# Designing a minibinder against a receiver domain protein from Roseivirga pacifica

A site that combines an exposed strand edge with hydrophobic helical surface poses a double chemical problem: a binder must cover nonpolar side chains while satisfying the polar groups it shields from water. Here the site belonged to a response regulator receiver domain-containing protein from Roseivirga pacifica, and its partner was a 63-residue minibinder.

Target sequence: MNLKVYLPAFTIQLISPRVLNKMDKRILIVEDEGAIAENLCEQLALFGYSSCATAKSYQVAINQIHDFNPDLIILDIDLEGQLTGIDVARYINKNHARPFIYHSGNLEPEIYESALQTAPFAYLTKPALFTQLHQTIEKALS

Starting binder: VKTRKLSRREAREIRREVRRIARAQNLEPGRIKMQNEPGVLIPARHKDTGEEYVFAVEFPRPQ

Computed backbone of the complex, before any changes:
């Protein structure tokens, strides 16, 4: 018997360079867990998005919105400090409208409904599939 | 949600399948990159043109 395979099901997709060559777009990751933020930036680089910044809190996110001037913002809801990713979204809508996507593990229905009221481009629950995240980013930046 | 940390056997099977596809497409695959639990990403480069691709290997779980 071969020592092959106890992987019952996986899919393989090949992402082409035409889809990956979005080098000029700037993406801000608002996420308080540094390892998660770094891994997201690495995924974005593999998708062709080499300009990535991170923020762990509301105030840092606001600073980066102005200083980094992102084309797209990816928001976790739970952040360091007293303000949330939903508060960042409200700031964006009032002051510096950009598309934004929630990427959150928070499953509370009231939080989800509050997030949707900010009119995000999408709401992705953690962990998002690579192709789902990629397709959502591509659409948000189109 | 099931954990997606790869065993050594899983990594070998994924590499085998990626290599099969990569040979057919004239790609040189690189190392498995760390994933955010739904699978793995494997960069690849076209052997003639240098164009960069990525294999997204995913373990979807229906709810």
């Amino acid at each position: 018997m071969n020592l092959k395979v106890y992987l019952p099901a996986f899919t393989i997709q090949l992402i082409s360079p035409r889809v990956l060559n979005k080098m000029d777009k700037r993406i801000l990751i608002v996420e308080d867990e540094g390892a998660i933020a770094e891994n997201l930036c690495e995924q974005l680089a593999l998708f062709g998005y080499s300009s990535c910044a991170t923020a762990k809190s509301y105030q840092v996110a606001i600073n980066q919105i102005h200083d980094f001037n992102p084309d797209l913002i990816i928001l976790d809801i739970d952040l360091e400090g007293q303000l949330t990713g939903i508060d960042v979204a409200r700031y964006i809508n009032k002051n510096h409208a950009r598309p934004f996507i929630y990427h959150s593990g928070n499953l509370e229905p009231e939080i989800y409904e509050s997030a949707l009221q900010t009119a995000p481009f999408a709401y992705l629950t953690k962990p998002a599939l690579f192709t789902q995240l990629h397709q959502t980013i591509e659409k948000a930046l189109s | 949600v099931k954990t997606r940390k790869l065993s050594r056997r899983e990594a070998r099977e994924i590499r085998r399948e990626v290599r099969r596809i990569a040979r057919a497409q004239n790609l040189e695959p690189g190392r498995i990159k760390m994933q955010n639990e739904p699978g793995v990403l494997i960069p690849a480069r076209h052997k003639d043109t240098g164009e960069e691709y990525v294999f997204a290997v995913e373990f979807p779980r229906p709810q």

All structures and binding outcomes were computational predictions, and none was measured.

In the starting model, the binder's fourth strand paired with target Thr11, Gln13 and Ile15. Its helix lay over target Phe10 and Ile12, while its middle strands faced target Leu46 and Phe130. Each design added mutations to the baseline, the best binder so far, and only improved designs were carried forward.

## The paired strand and its flanking loops

As a result of E10Y+P43D+E58T, predicted affinity fell sharply. No reliable complex emerged. Binder Glu58 had hydrogen-bonded to the backbone of target Phe130 and Thr131, which a short threonine might not reach, although the other mutations could also have been responsible.

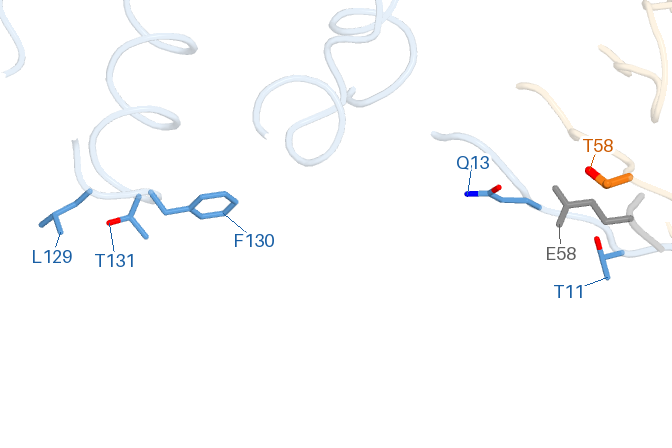
E58T beside target Thr11, Phe130 and Thr131, with the old side chain gray, the new one orange and target residues blue. In every panel, a dashed line is a polar contact in that particular model; the discussion ignores those that don't recur across predictions.

Against the target, P38Q+P60K was predicted to perform on par with the baseline. Binder Gln38 exchanged contact with target Phe130 for a hydrogen bond to the Ala128 backbone, and binder Lys60 bonded to the backbone of target Leu7 and Ala9. Extra hydrogen bonds thus brought no net advantage.

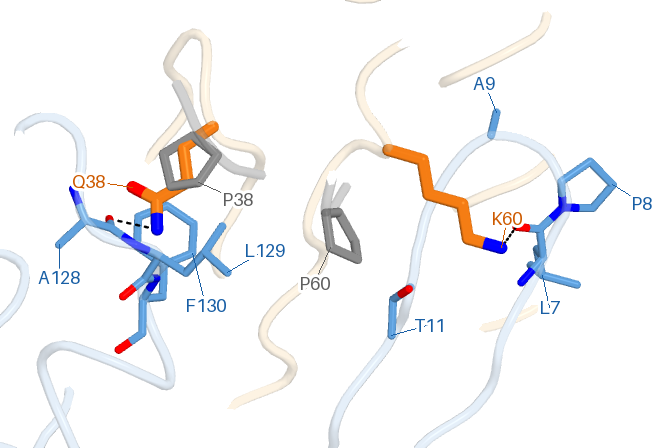
P38Q+P60K with target Leu7, Ala9, Ala128 and Phe130.

M34V+P38Q+R61E improved predicted affinity and became the baseline. Whereas binder Met34 had made no persistent contact, Val34 rested against target Glu42, Gln43, Leu46 and Phe130. Binder Gln38 bonded to the target's Pro127 backbone, and Glu61 stayed unengaged. Valine, which suits strands, plausibly contributed, but was not tested alone.

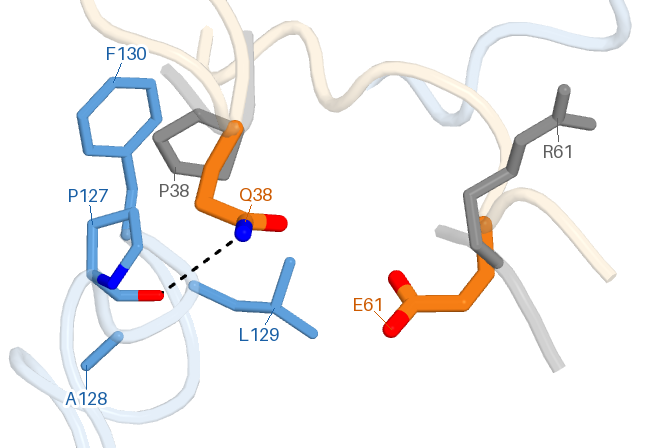
P38Q+R61E with the target segment from Pro127 to Phe130.

For E17A+F55H+E58M, the computed verdict was much worse. Binder Met58 preserved strand pairing but lost the hydrogen bonds to target Phe130 and Thr131. These residues begin a helix, where free backbone amides welcome a carboxylate, so the loss of this cap was a likely cause. Binder Ala17 also withdrew from target Ile12, which His55 now reached.

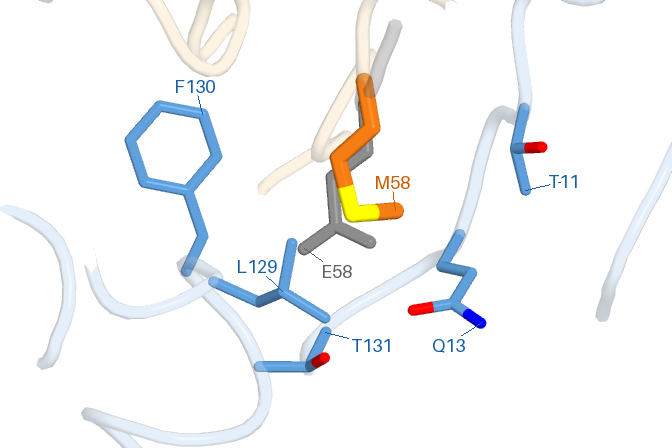
E58M among target Thr11, Gln13, Phe130 and Thr131.

When the binder took on F55Y+P60K, modelled binding improved, and both mutations were kept. Binder Tyr55 covered target Ile12 as well as Leu14. Lys60, offering the backbone amide hydrogen that proline lacks, extended the pairing to target Ala9 and lay against Thr11. Either change could have helped.

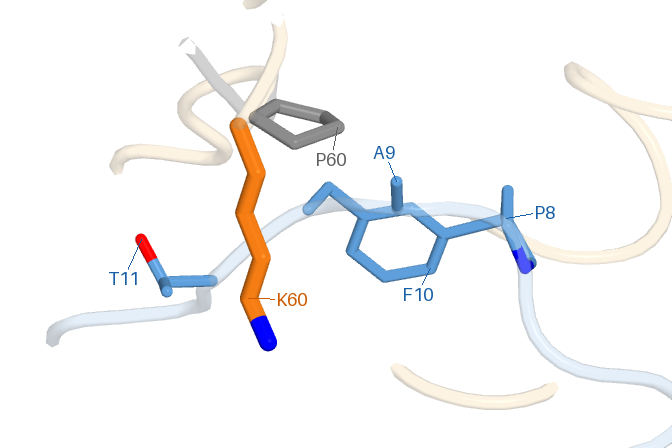
P60K alongside target Pro8, Ala9, Phe10 and Thr11.

## The target's helical face and amino-terminal segment

With V34F+Q38V+Y55F, predicted affinity held, and the baseline stood. Binder Phe34 shifted from target Leu46 toward Asn39 and Phe130, Val38 gave up the bond to target Pro127, and Phe55 lost target Ile12. These positions appeared tolerant, unless opposing effects cancelled.

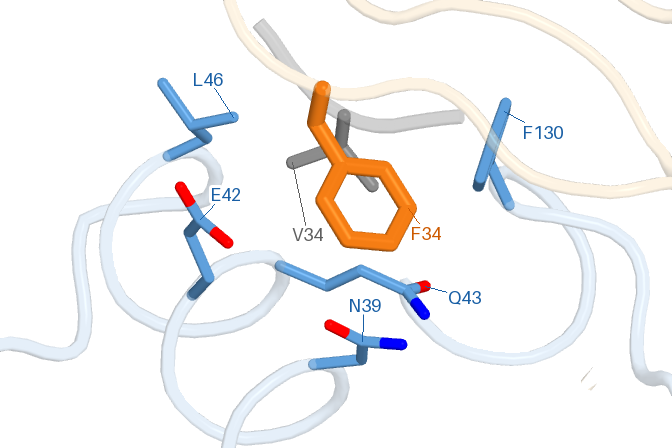
V34F facing target Asn39, Glu42, Gln43, Leu46 and Phe130.

The Q25H+Q35R+P62A design was predicted to outperform the baseline and replaced it. The mutated residues explained little: binder Arg35 retained a backbone hydrogen bond to target Asn39, while His25 and Ala62 only grazed the target. The benefit may have been indirect, since binder Val1 and Asn36 both newly engaged target Asn39.

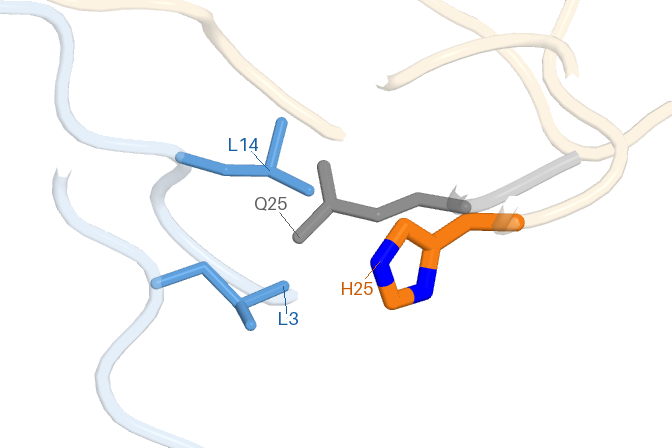
Q25H with target Leu3 and Leu14.

P43M+K60V greatly weakened predicted affinity. Binder Val60 still paired with target Ala9 but lost the Leu7 bond and Thr11 contact, and binder Gln63 released target Thr11 and Leu129. Binder Met43, like the proline, scarcely met target Leu46, although it might have disturbed the fold. The penalty could not be assigned to either mutation.

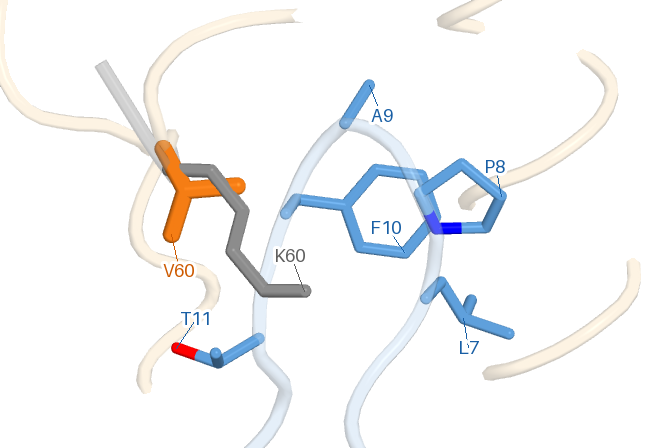
K60V along the target segment from Leu7 to Thr11.

## Along the strand pairing

For E17F+Y55E+A56G, the prediction was far worse, with no dependable binding geometry. Binder Tyr55 had covered target Ile12 and Leu14, a poor environment for a charge, and glycine at position 56 may have loosened the strand paired with target Gln13. Binder Glu17 had contacted target Leu7 and Ile12.

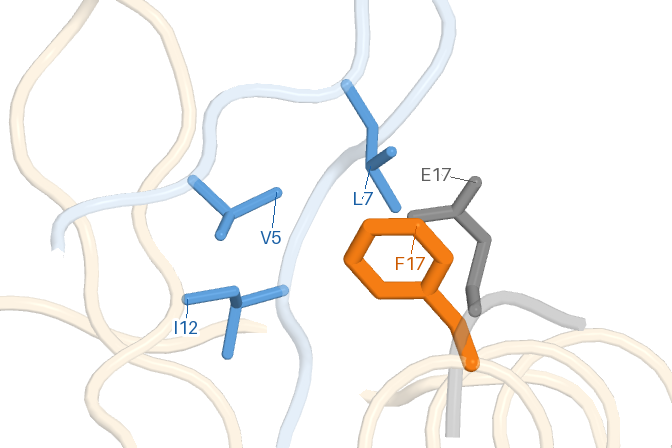
E17F with target Val5, Leu7 and Ile12.

Following E13M+R35Y+A56F, computed affinity dropped steeply. Binder Met13 remained peripheral and Tyr35 kept its backbone bond, but Phe56 reached target Ile15, Phe47, Phe130, Thr131 and His134. Despite these contacts, the ring may have crowded a space better suited to alanine.

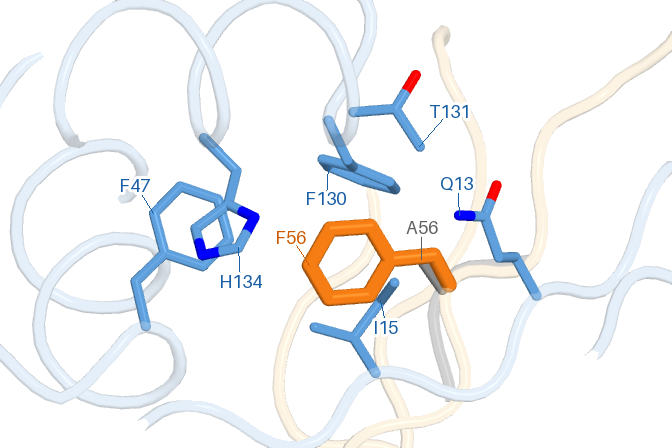
A56F among target Ile15, Phe47, Phe130, Thr131 and His134.

The V40A+E51P+Y53T design performed far below the baseline in prediction and could not be placed reliably. Binder Tyr53 had spanned target Leu14, Ser16 and Pro17, and binder Glu51 had also met that proline. Threonine probably covered less surface, while the new proline may have disrupted the binder's strand. Binder Val40 had been marginal to the interface.

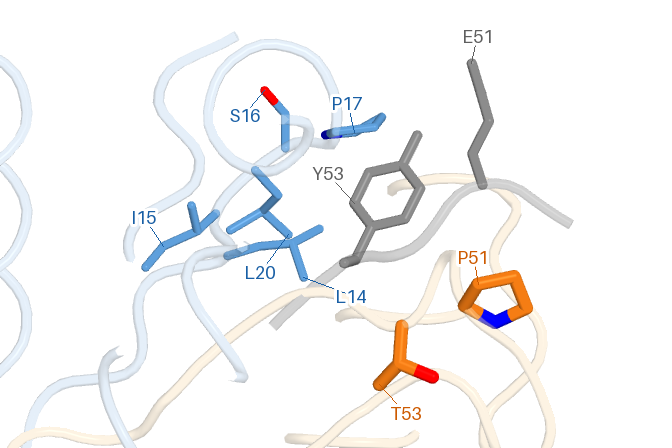
Y53T+E51P laid onto the earlier design's pose, near target Leu14, Ser16 and Pro17.

Introducing E51D+K60R produced no appreciable change in modelled binding. Binder Asp51 let go of target Pro17, and Arg60 kept the pairing with target Ala9 without the Leu7 bond or Thr11 contact. Those interactions therefore seemed dispensable, making their loss an insufficient explanation for P43M+K60V.

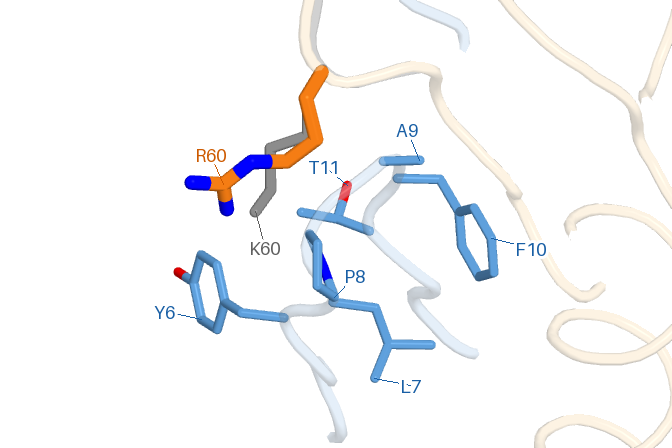
K60R beside target Leu7, Ala9, Phe10 and Thr11.

## The rim of the interface

For L27M+E37Q+E61D, the computed verdict was worse. Binder Met27 loosened its contact with target Leu14, Gln37 drew back from target Pro127, and Asp61 lost a glancing contact with target Ala9. Small peripheral losses may have accumulated, outweighing new packing elsewhere.

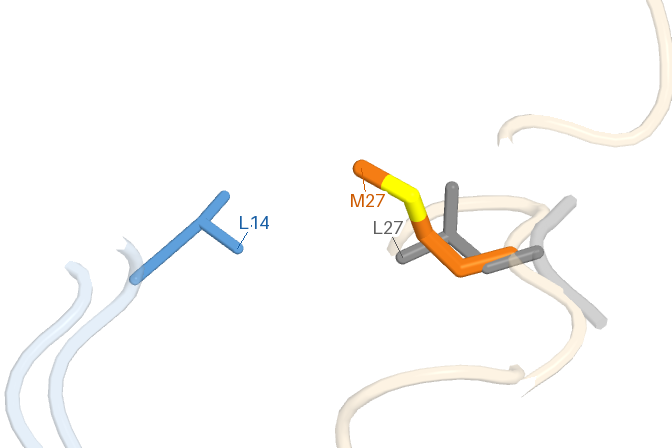
L27M next to target Leu14.

As a result of V1L+E17F, expected affinity decreased greatly. Binder Leu1 lost valine's contacts with target Ala35 and Asn39. Binder Phe17 kept target Ile12 but traded Leu7 for Phe10, and other binder residues newly met target Pro8. This suggested a rearrangement of the target's amino-terminal segment, although neither mutation was isolated.

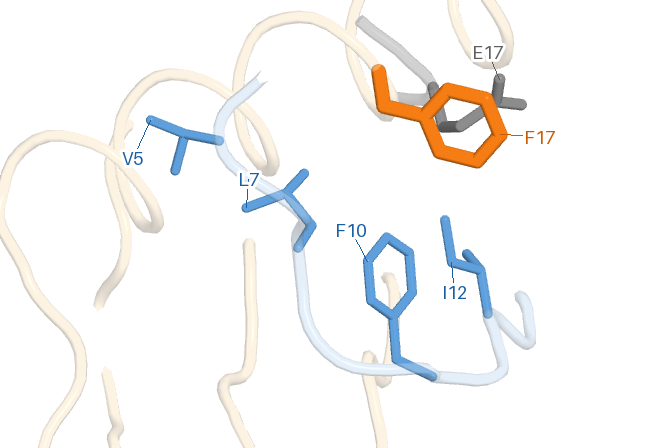
E17F near target Val5, Leu7, Phe10 and Ile12.

## Where the binder's sheet meets the target's helices

Against the target, E52M+E58M+Q63I was predicted to fare much worse than the baseline. Binder Met58 again forfeited the bonds to target Phe130 and Thr131, Ile63 lost the bond to target Thr11, and Met52 remained peripheral. Every design replacing Glu58 had suffered heavily, supporting a capping role, though always alongside other mutations.

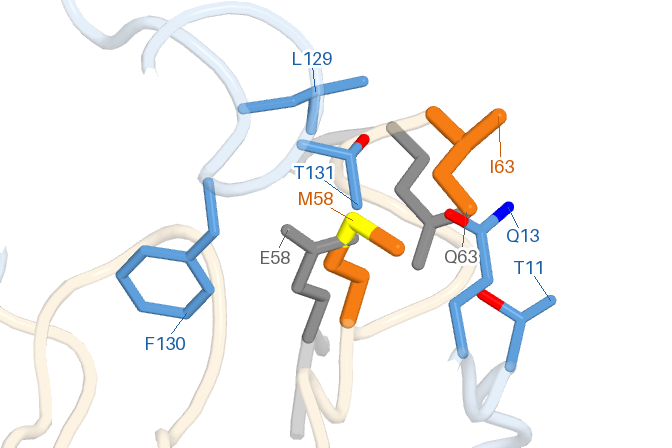
E58M+Q63I with target Thr11, Leu129, Phe130 and Thr131.

R35G+N36Q+V40L weakened predicted affinity. Binder Gly35 lost the backbone bond to target Asn39 that glutamine, arginine and tyrosine had all supported. Because Gln36 still bonded to that asparagine and Leu40 only brushed target Phe130, glycine's flexibility was a plausible cause.

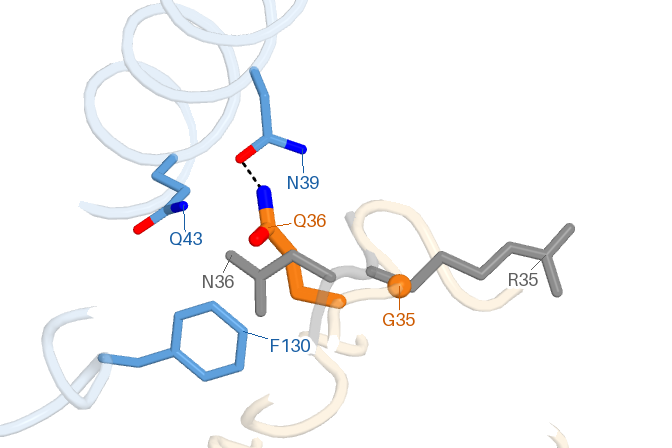
N36Q+R35G near target Asn39, Gln43 and Phe130.

For V54T+Q63V, the prediction was weaker binding. Binder Thr54 remained paired with target Ile15 and gained a bond to the Leu46 backbone, but lost contact with Leu20. Binder Val63 disengaged from target Thr11 and Leu129. Either a hydroxyl in nonpolar surroundings or the released tail could have accounted for the decline.

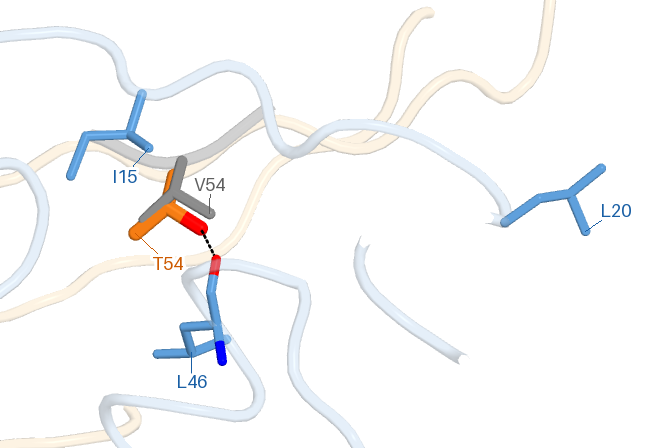
V54T among target Ile15, Leu20 and Leu46.

When the binder took on V40T+L41F+A56D, the result was a large predicted loss of binding, without a credible complex. Aspartate at position 56 would probably have buried a charge near target Ile15 and Phe130. Phenylalanine may also have overfilled the space that binder Leu41 occupied against target Gln43, Leu46 and Phe130.

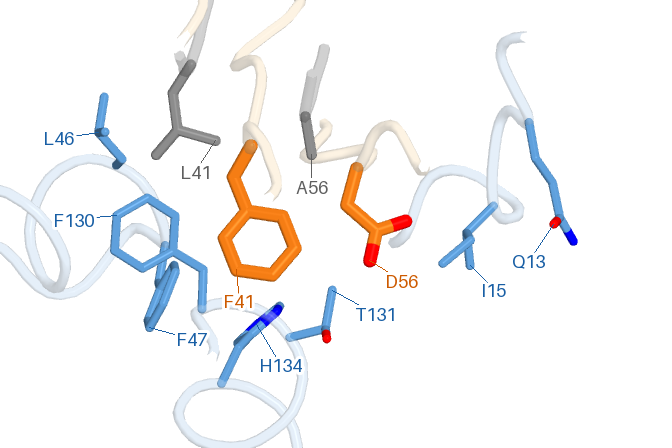
A56D+L41F with target Ile15, Leu46, Phe47 and Phe130.

## What the site asks of a binder

The best design was the baseline established by Q25H+Q35R+P62A, which also carried M34V+P38Q+R61E and F55Y+P60K. It was predicted to bind far better than the start, with a confidently modelled interface.

Final binder: VKTRKLSRREAREIRREVRRIARAHNLEPGRIKVRNEQGVLIPARHKDTGEEYVYAVEFKEAQ

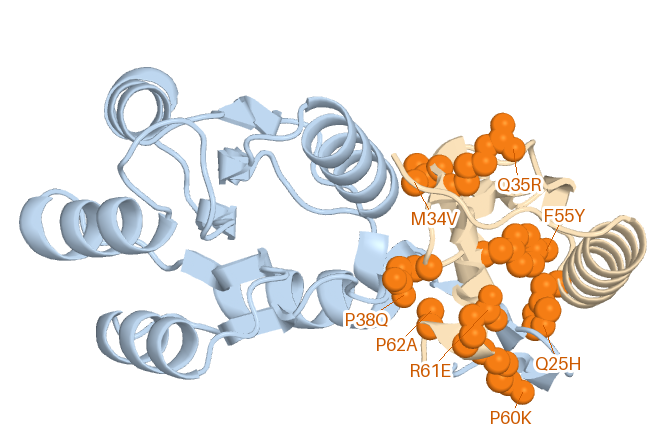
The final complex, with the target pale blue, the binder pale orange and side chains differing from the start as orange spheres.

The predictions favored continuous backbone pairing of binder positions 54, 56, 58 and 60 with target Ile15, Gln13, Thr11 and Ala9. The preferred side chains there were a nonpolar valine at 54, a small alanine at 56, a helix-capping glutamate at 58, and lysine or arginine at 60. Around this strand, the better designs placed aromatic residues at 53 and 55 over target Leu14, hydrophobic residues at 34 and 41 against the helix bearing target Gln43, and hydrogen-bonding amides at 36 and 63.

Because mutations came in groups, these individual preferences remained inferences. The predictions disfavored designs that removed the Glu58 carboxylate, put charge at 55 or 56, enlarged residue 56, placed phenylalanine at 17, or introduced glycine or proline into the binder's contacting strands.